# An antibody Fv against a molybdopterin synthase sulfur carrier

The surface covered by this antibody Fv was built around a strand of the target, with neighbouring helices and loops beside it. It offered exposed backbone, several leucines and a few charged side chains. The target was the sulfur carrier subunit of molybdopterin synthase from an unclassified Synechococcus. All complexes were modelled, so the structures and binding outcomes are predictions rather than measurements.

Target sequence: MGETRLSAACTVQVLLFASLRDRAGWSSRPFTLSAHTLCTPQAIWQLLDLGAWPGGVRVAVNQSFVAADHPLNDGDELAFLPPFTGG

Starting design: VH: QITLKESGPTLVKPTQTLTLTCTVSGFSLTSYGVNWIRQPPGKALEWLGVILSTDYKAYNAAFMSRLTITKDNSKNQVVLTMNNMDPVDTATYYCARNLTPIGPIGLDYWGQGTLVTVSS VL: DIQMTQSPSSLSASVGDRVTITCKASQDISFFLAWYQQKPGKAPKLLIYDASTRHTGVPDRFSGSGYGTDFTFTISSLQPEDIATYFCQQDISNSWTFGQGTKLEIK

Predicted complex (target, then binder):
């Protein structure tokens, strides 16, 4: 496979909720992953520099919960939600 | 007061490995990412890579096969290692920190730079 | 990678002139653009981030505007100390790229 089409750059809209929004100081922004970076929620989390992936953080792509290694597509909406604390 | 300072050899022979150290003061490497950028004489800036506060590393694809960035938080040092140097790698090398502790947004403080010449 | 193209490559202007430099991105970068000033022999200095926000301590004669792919940097009244090369840089992605630079001289 000599083509890079499968690793093309992707831009996703990143949403942070609750305590994650408070730590980051923003609630929504676009982020572009270069063609040479695997486009996953985990990769974006690492680049946000918010610390280690905390236990219980949930991730949703286009309003559906997914695994941290779920492939992202250009134009996806990616949400990070803090751990559920009951009620 | 925030400072970054690059140190290391100023002359390297082709095929040798370059090692540069960025020593920082006035901020914590556990709070801010530090980038390496180079500028060949008379040419544009080239981003080489970053090591984030979490030790996560990202590299420019053009250099990633021969580039390593590491750090020691307790020594306030970020280290660039670049293998197989070639005369086209002659440049001034800078370290610079991210504007904010969260995400790679702008480079607000830069070191003075160190010129590395690669020549026989 | 996102290509950043500046124009012009160089220009000469007189003290007091209004100077305009443009930067074009090869794809939409929203407002995630920074401008740097680099004087000869010195490290770059951040002037503007988020397309239009001046960094602390930057004189208000320096300004930026734009959104998407087309961005403009302006010096409202050129001063002798503004002799430098000016670079734009996108920071929407995890692979940062810089424009090729615009060399500004006083005539």
């Amino acid at each position: 496979m000599g083509e890079t089409r499968l690793s093309a750059a992707c831009t996703v809209q990143v949403l942070l909720f609750a305590s994650l929004r408070d730590r980051a100081g923003w609630s929504s922004r676009p982020f572009t992953l270069s063609a040479h970076t695997l486009c996953t929620p985990q990769a974006i989390w690492q680049l946000l520099d918010l610390g280690a992936w905390p236990g219980g953080v949930r991730v949703a792509v286009n309003q559906s919960f997914v695994a941290a290694d779920h492939p992202l597509n250009d134009g996806d909406e990616l949400a990070f939600l803090p751990p559920f604390t009951g009620g | 007061q925030i400072t970054l300072k690059e140190s290391g050899p100023t002359l390297v022979k082709p095929t040798q490995t370059l090692t540069l150290t960025c020593t920082v003061s006035g901020f914590s490497l556990t709070s801010y990412g530090v980038n390496w950028i180079r500028q060949p004489p008379g040419k544009a800036l080239e981003w080489l890579g970053v090591i984030l506060s979490t030790d996560y590393k990202a590299y420019n694809a053009a250099f990633m096969s021969r580039l390593t960035i590491t750090k020691d938080n307790s020594k306030n040092q970020v280290v660039l290692t670049m293998n197989n140097m070639d005369p086209v790698d002659t440049a001034t090398y800078y370290c610079a920190r991210n504007l904010t502790p969260i995400g790679p947004i702008g480079l607000d403080y830069w070191g003075q730079g160190t010129l590395v010449t690669v020549s026989s | 990678d996102i290509q950043m193209t500046q124009s012009p490559s160089s220009l000469s202007a007189s003290v007091g002139d209004r100077v305009t430099i443009t930067c074009k991105a090869s794809q939409d970068i929203s407002f995630f653009l920074a401008w740097y000033q680099q004087k000869p022999g010195k490290a770059p200095k951040l002037l503007i981030y988020d397309a239009s926000t001046r960094h602390t301590g930057v004189p208000d004669r320096f300004s930026g505007s734009g959104y998407g792919t087309d961005f403009t940097f302006t010096i409202s009244s050129l001063q002798p100390e503004d002799i430098a090369t000016y670079f734009c840089q996108q920071d929407i992605s995890n692979s940062w790229t810089f424009g090729q630079g615009t060399k500004l001289e006083i005539k």

Binder residues carry H: for the heavy chain or L: for the light chain, and target residues have no prefix. Numbering runs sequentially along each chain rather than following an antibody scheme. Each trial made one replacement in the template, the best design up to that point.

## The CDR-H3 and CDR-L3 loops

Trial 1, H:G103R, left predicted affinity about the same. H:Gly103 in CDR-H3 had formed a backbone-to-backbone hydrogen bond with Leu48. The arginine only grazed Trp26 and Leu48, and H:Ile102 lost its contact with Leu50. The contacts did not explain why these losses cost so little. The starting design remained the template.

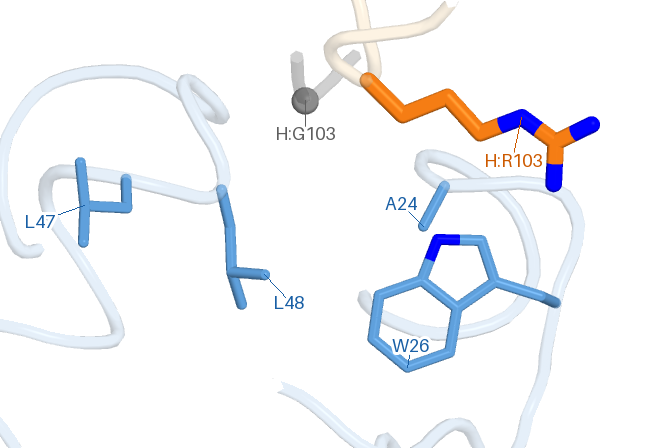
H:G103R near Trp26 and Leu48, with the old side chain in gray, the new one in orange and target residues in blue. The close-ups each come from a single predicted structure, whose polar contacts are dashed; the description keeps to bonds found in a majority of the models.

With L:N94R in trial 2, the modelled interface deteriorated. L:Asn94 in CDR-L3 had paired its backbone with that of Thr32, rested against Leu33 and Leu47, and hydrogen-bonded to Ser34 and Thr37. The arginine variant could not be placed reliably and was dropped. A long, charged side chain may have been a poor match for those leucines.

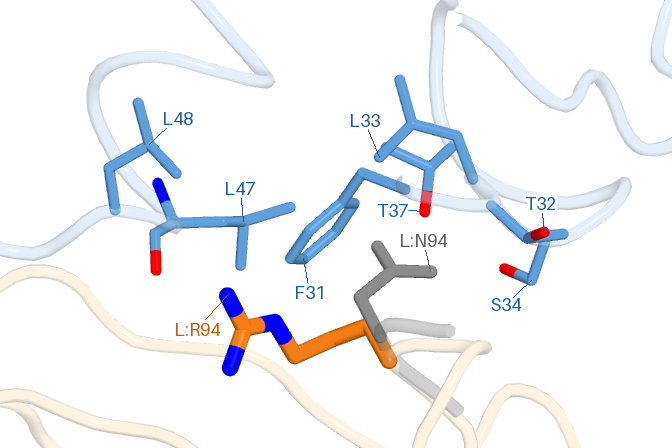
L:N94R laid onto the earlier design's pose, beside Thr32, Leu33, Ser34, Thr37 and Leu47.

## Between CDR-H2 and CDR-L3

Predicted affinity was lower with H:Y56L in trial 3, so the tyrosine stayed. H:Tyr56 in CDR-H2 had lain against the helical residues Gln46 and Leu47, whereas the leucine variant had no dependable pose. A branched side chain perhaps could not cover this surface as a broad ring did.

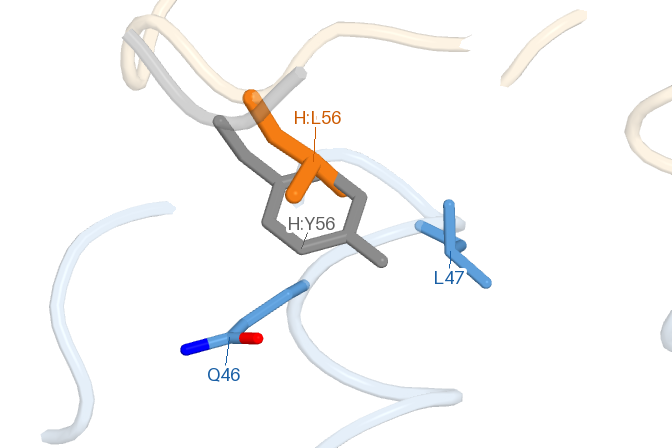
H:Y56L next to Gln46 and Leu47.

Trial 4, L:I92F, was predicted to destabilize the complex and was not kept. L:Ile92 in CDR-L3 had touched Pro30 and Thr32 while sharing a backbone hydrogen bond with the latter. The phenylalanine's position was uncertain, but a rigid ring may have been too bulky so close to the target strand.

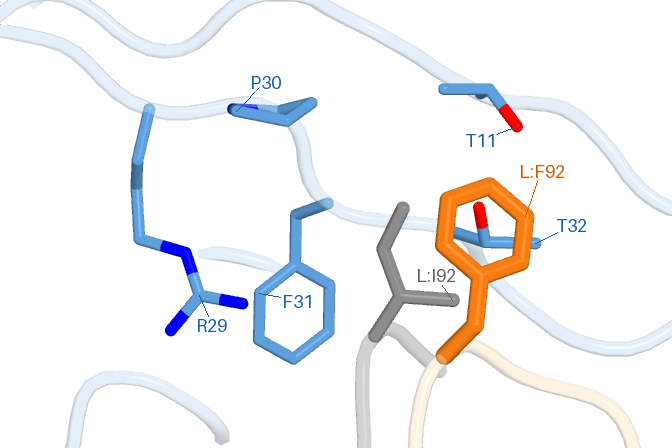
L:I92F superimposed on the earlier design's pose, with Pro30, Phe31 and Thr32.

In trial 5, H:T54N made the modelled interaction weaker. H:Thr54 in CDR-H2 had hydrogen-bonded through its backbone to Asp49 and sat against Gly51. No trustworthy pose emerged for asparagine, whose longer side chain possibly fitted less well against this target loop. Threonine was retained.

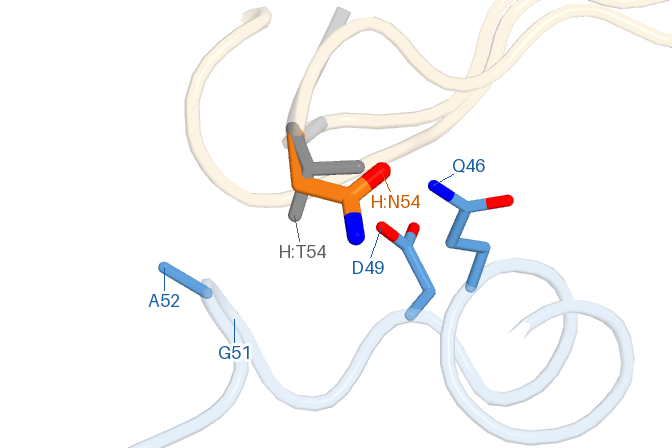
H:T54N laid onto the earlier design's pose, near Asp49 and Gly51.

L:N94T, in trial 6, was predicted to be damaging and was set aside. Threonine can form hydrogen bonds, but it is shorter than asparagine and branches close to the backbone. It may have failed to reach Ser34 and Thr37 while adding little against the leucines, though the model was too uncertain to show this.

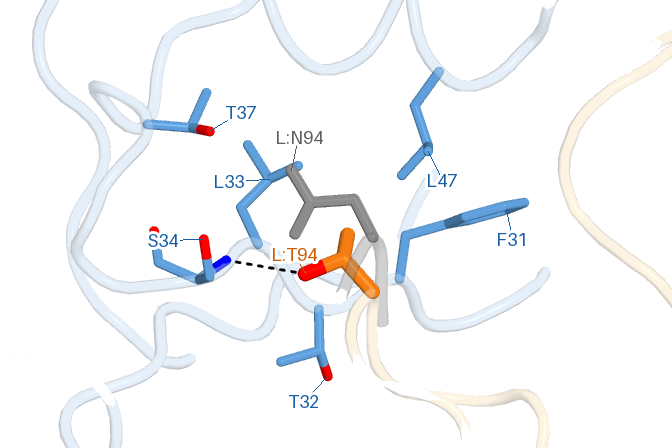
L:N94T among Thr32, Leu33, Ser34, Thr37 and Leu47.

Trial 7 introduced L:N94K, and predicted affinity was lower. The asparagine's hydrogen-bond network gave way to no clear arrangement. As with arginine, a flexible, positively charged side chain probably suited this partly hydrophobic site poorly. The template was still the starting design.

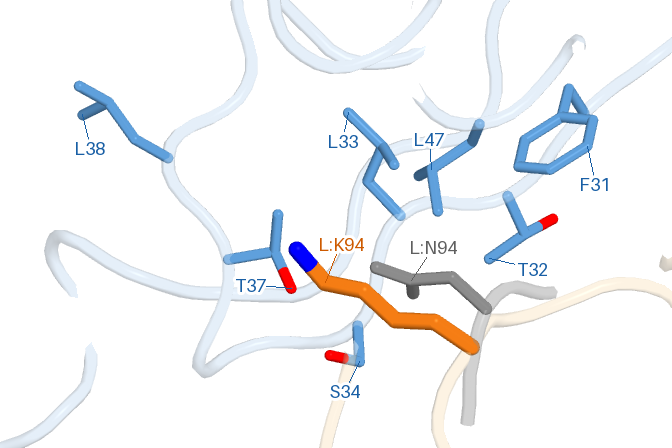
L:N94K overlaid on the earlier design's pose, with Leu33, Ser34, Thr37 and Leu47.

## The contacts of CDR-L1 and CDR-H3

With L:F32N in trial 8, the modelled interface improved greatly. L:Phe32 in CDR-L1 had leaned on Arg29 and Pro30, which the smaller asparagine only brushed. Its neighbour L:Phe31 now packed against both, and H:Ile102 gained a contact with Arg23. Removing one ring may have let the adjacent ring settle onto the strand. This variant became the template.

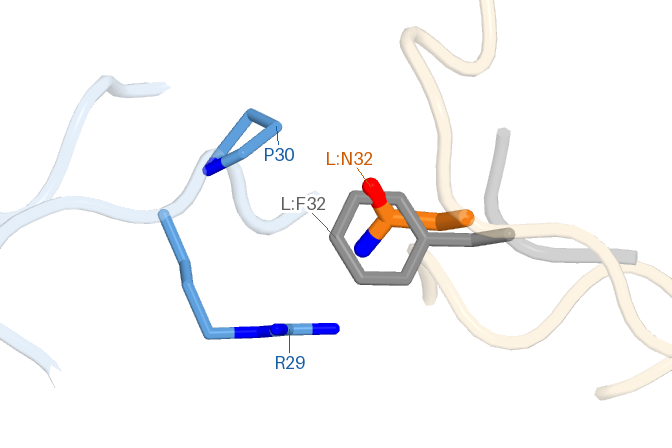
L:F32N beside Arg29 and Pro30.

Trial 9, H:I102V, was predicted to stabilize the complex and was carried forward. The isoleucine in CDR-H3 had contacted Arg23, Ala24 and Leu50. Valine, one carbon smaller, kept Ala24 and Leu50, while H:Thr54 lost a packing contact with Asp49. The smaller side chain may have fitted more easily, but the contacts alone did not account for the gain.

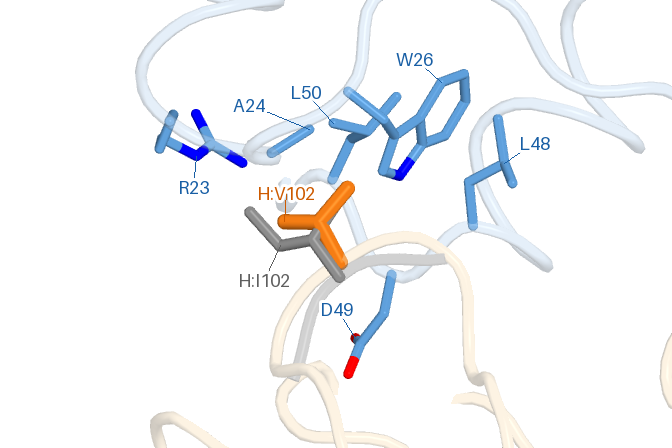
H:I102V with Arg23, Ala24 and Leu50.

## CDR-L3 along the target strand

In trial 10, L:N94F gave higher predicted affinity. The asparagine's hydrogen bonds to Thr32, Ser34 and Thr37 disappeared, and the ring nestled among Phe31, Leu33, Leu47 and Leu48. Elsewhere, L:Asn32 packed against Pro30 and hydrogen-bonded to its backbone, while L:Ser93 lost contact with Thr32. Covering the hydrophobic patch between strand and helix apparently outweighed the lost polar bonds. The replacement joined L:F32N + H:I102V in the template.

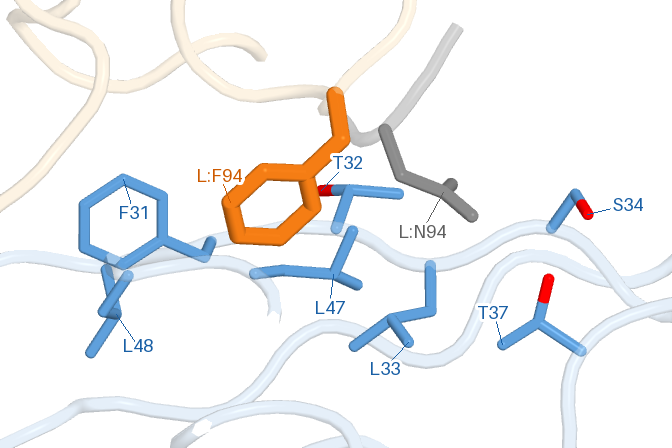
L:N94F among Phe31, Leu33, Leu47 and Leu48.

The modelled interaction got weaker with L:F94E in trial 11. Glutamate restored the backbone pairing with Thr32 and hydrogen bonds to Ser34 and Thr37, but of the ring's hydrophobic partners it kept only Leu47. H:Pro104 also shifted its contact from Phe31 to Leu48. This suggested that nonpolar packing mattered more here than hydrogen bonding, and phenylalanine stayed.

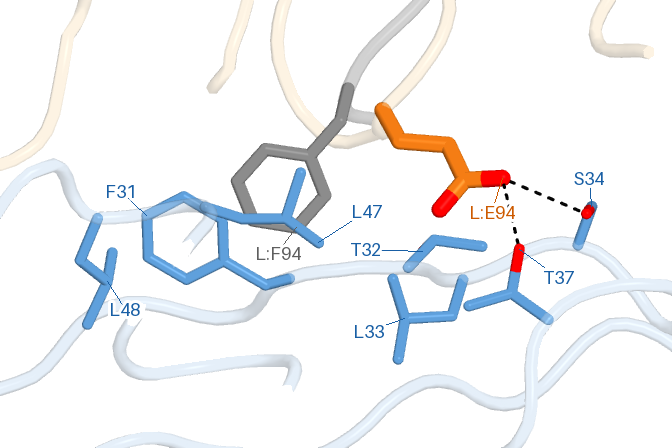
L:F94E near Thr32, Ser34, Thr37 and Leu47.

Trial 12 repeated L:I92F on the current template, and the modelled interface deteriorated sharply. The isoleucine had been resting on Pro30 and Phe31, with its backbone still bonded to that of Thr32. The variant again could not be positioned with confidence and was discarded. Losses in both backgrounds pointed to limited room for a ring.

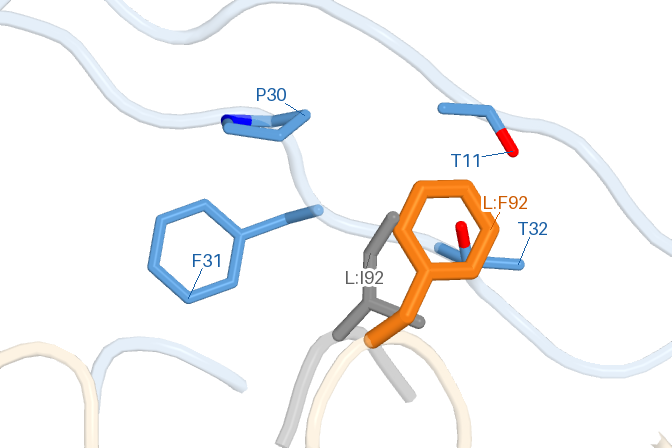
L:I92F with Thr11, Pro30, Phe31 and Thr32.

## CDR-H2 around Asp49

H:T54S, in trial 13, was predicted to be tolerated, with no real change. Serine kept the backbone hydrogen bond to Asp49 and added a side-chain bond to the same residue, but lost threonine's contact with Gly51. The gain and loss may have cancelled, and the template was unchanged.

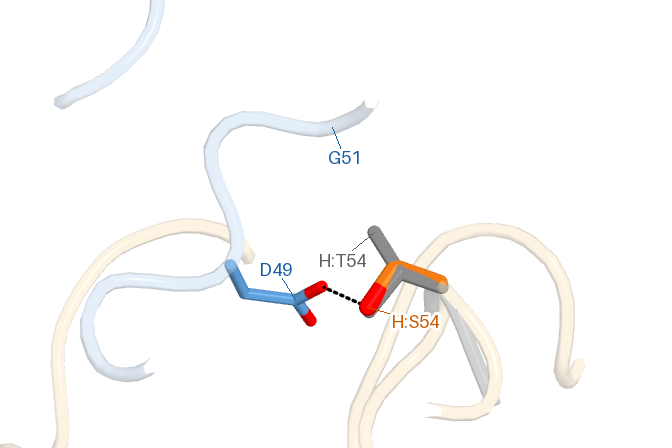
H:T54S beside Asp49 and Gly51.

Predicted affinity was far lower with H:L52E in trial 14. H:Leu52 had packed against Leu47 and Asp49, and the glutamate variant yielded no reliable pose. The replacement probably removed nonpolar contact while also putting a negative charge beside that of Asp49. Leucine was kept.

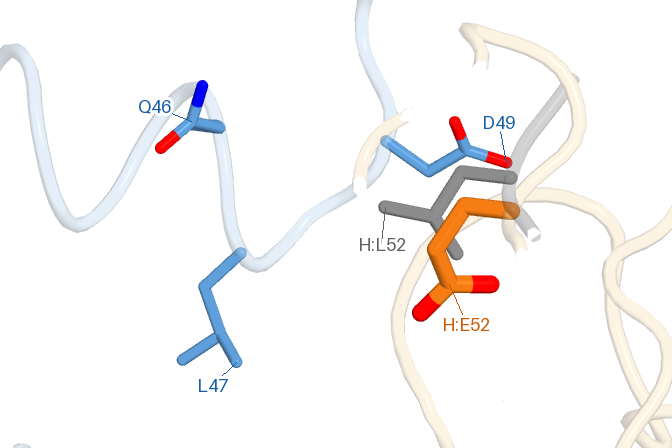
H:L52E near Gln46, Leu47 and Asp49.

In trial 15, H:Y56F left the modelled interaction about as strong as before. Phenylalanine lay against Gln46 and Leu47 just as tyrosine had. Together with the earlier leucine result, this implied that the ring mattered and the hydroxyl was dispensable. The template kept its tyrosine.

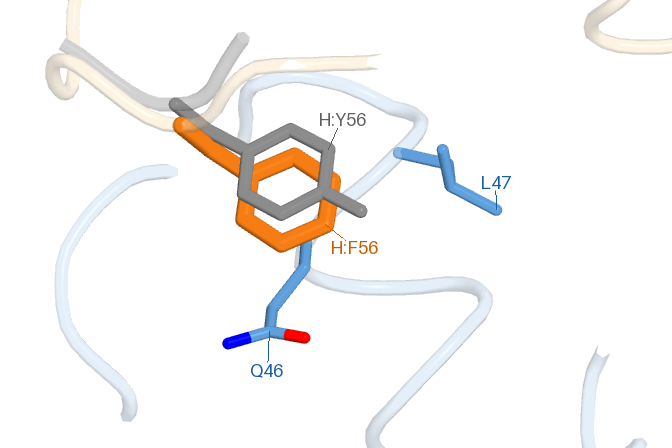
H:Y56F against Gln46 and Leu47.

## The whole interface

The best design carried L:F32N + H:I102V + L:N94F. It was predicted to be far better than the start, although confidence in its modelled interface was only moderate.

Final design: VH: QITLKESGPTLVKPTQTLTLTCTVSGFSLTSYGVNWIRQPPGKALEWLGVILSTDYKAYNAAFMSRLTITKDNSKNQVVLTMNNMDPVDTATYYCARNLTPVGPIGLDYWGQGTLVTVSS VL: DIQMTQSPSSLSASVGDRVTITCKASQDISFNLAWYQQKPGKAPKLLIYDASTRHTGVPDRFSGSGYGTDFTFTISSLQPEDIATYFCQQDISFSWTFGQGTKLEIK

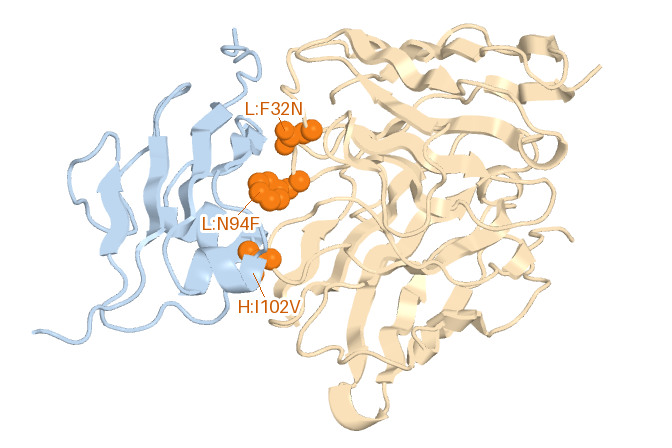
The final complex, with the target in pale blue, the binder in pale orange and the side chains that differ from the start as orange spheres.

Along the target strand, the predictions favored an aromatic ring at L:94 to cover Phe31, Leu33, Leu47 and Leu48, and isoleucine at L:92, with its backbone paired to Thr32. They preferred a small, polar asparagine at L:32, with L:Phe31 lying on Arg29 and Pro30. In the final model, Arg29 also touched H:Ile105 and formed a salt bridge with L:Asp50.

Across the helices and loops, they favored a compact hydrophobic residue at H:102, nonpolar leucine at H:52 and an aromatic ring at H:56. Asp49 was held by H:Ser53 and by a small hydroxyl-bearing residue at H:54, either threonine or serine. The choices to avoid, by these predictions, were charged residues or threonine at L:94, phenylalanine at L:32 or L:92, leucine at H:56, asparagine at H:54, and an acidic side chain at H:52 beside Asp49.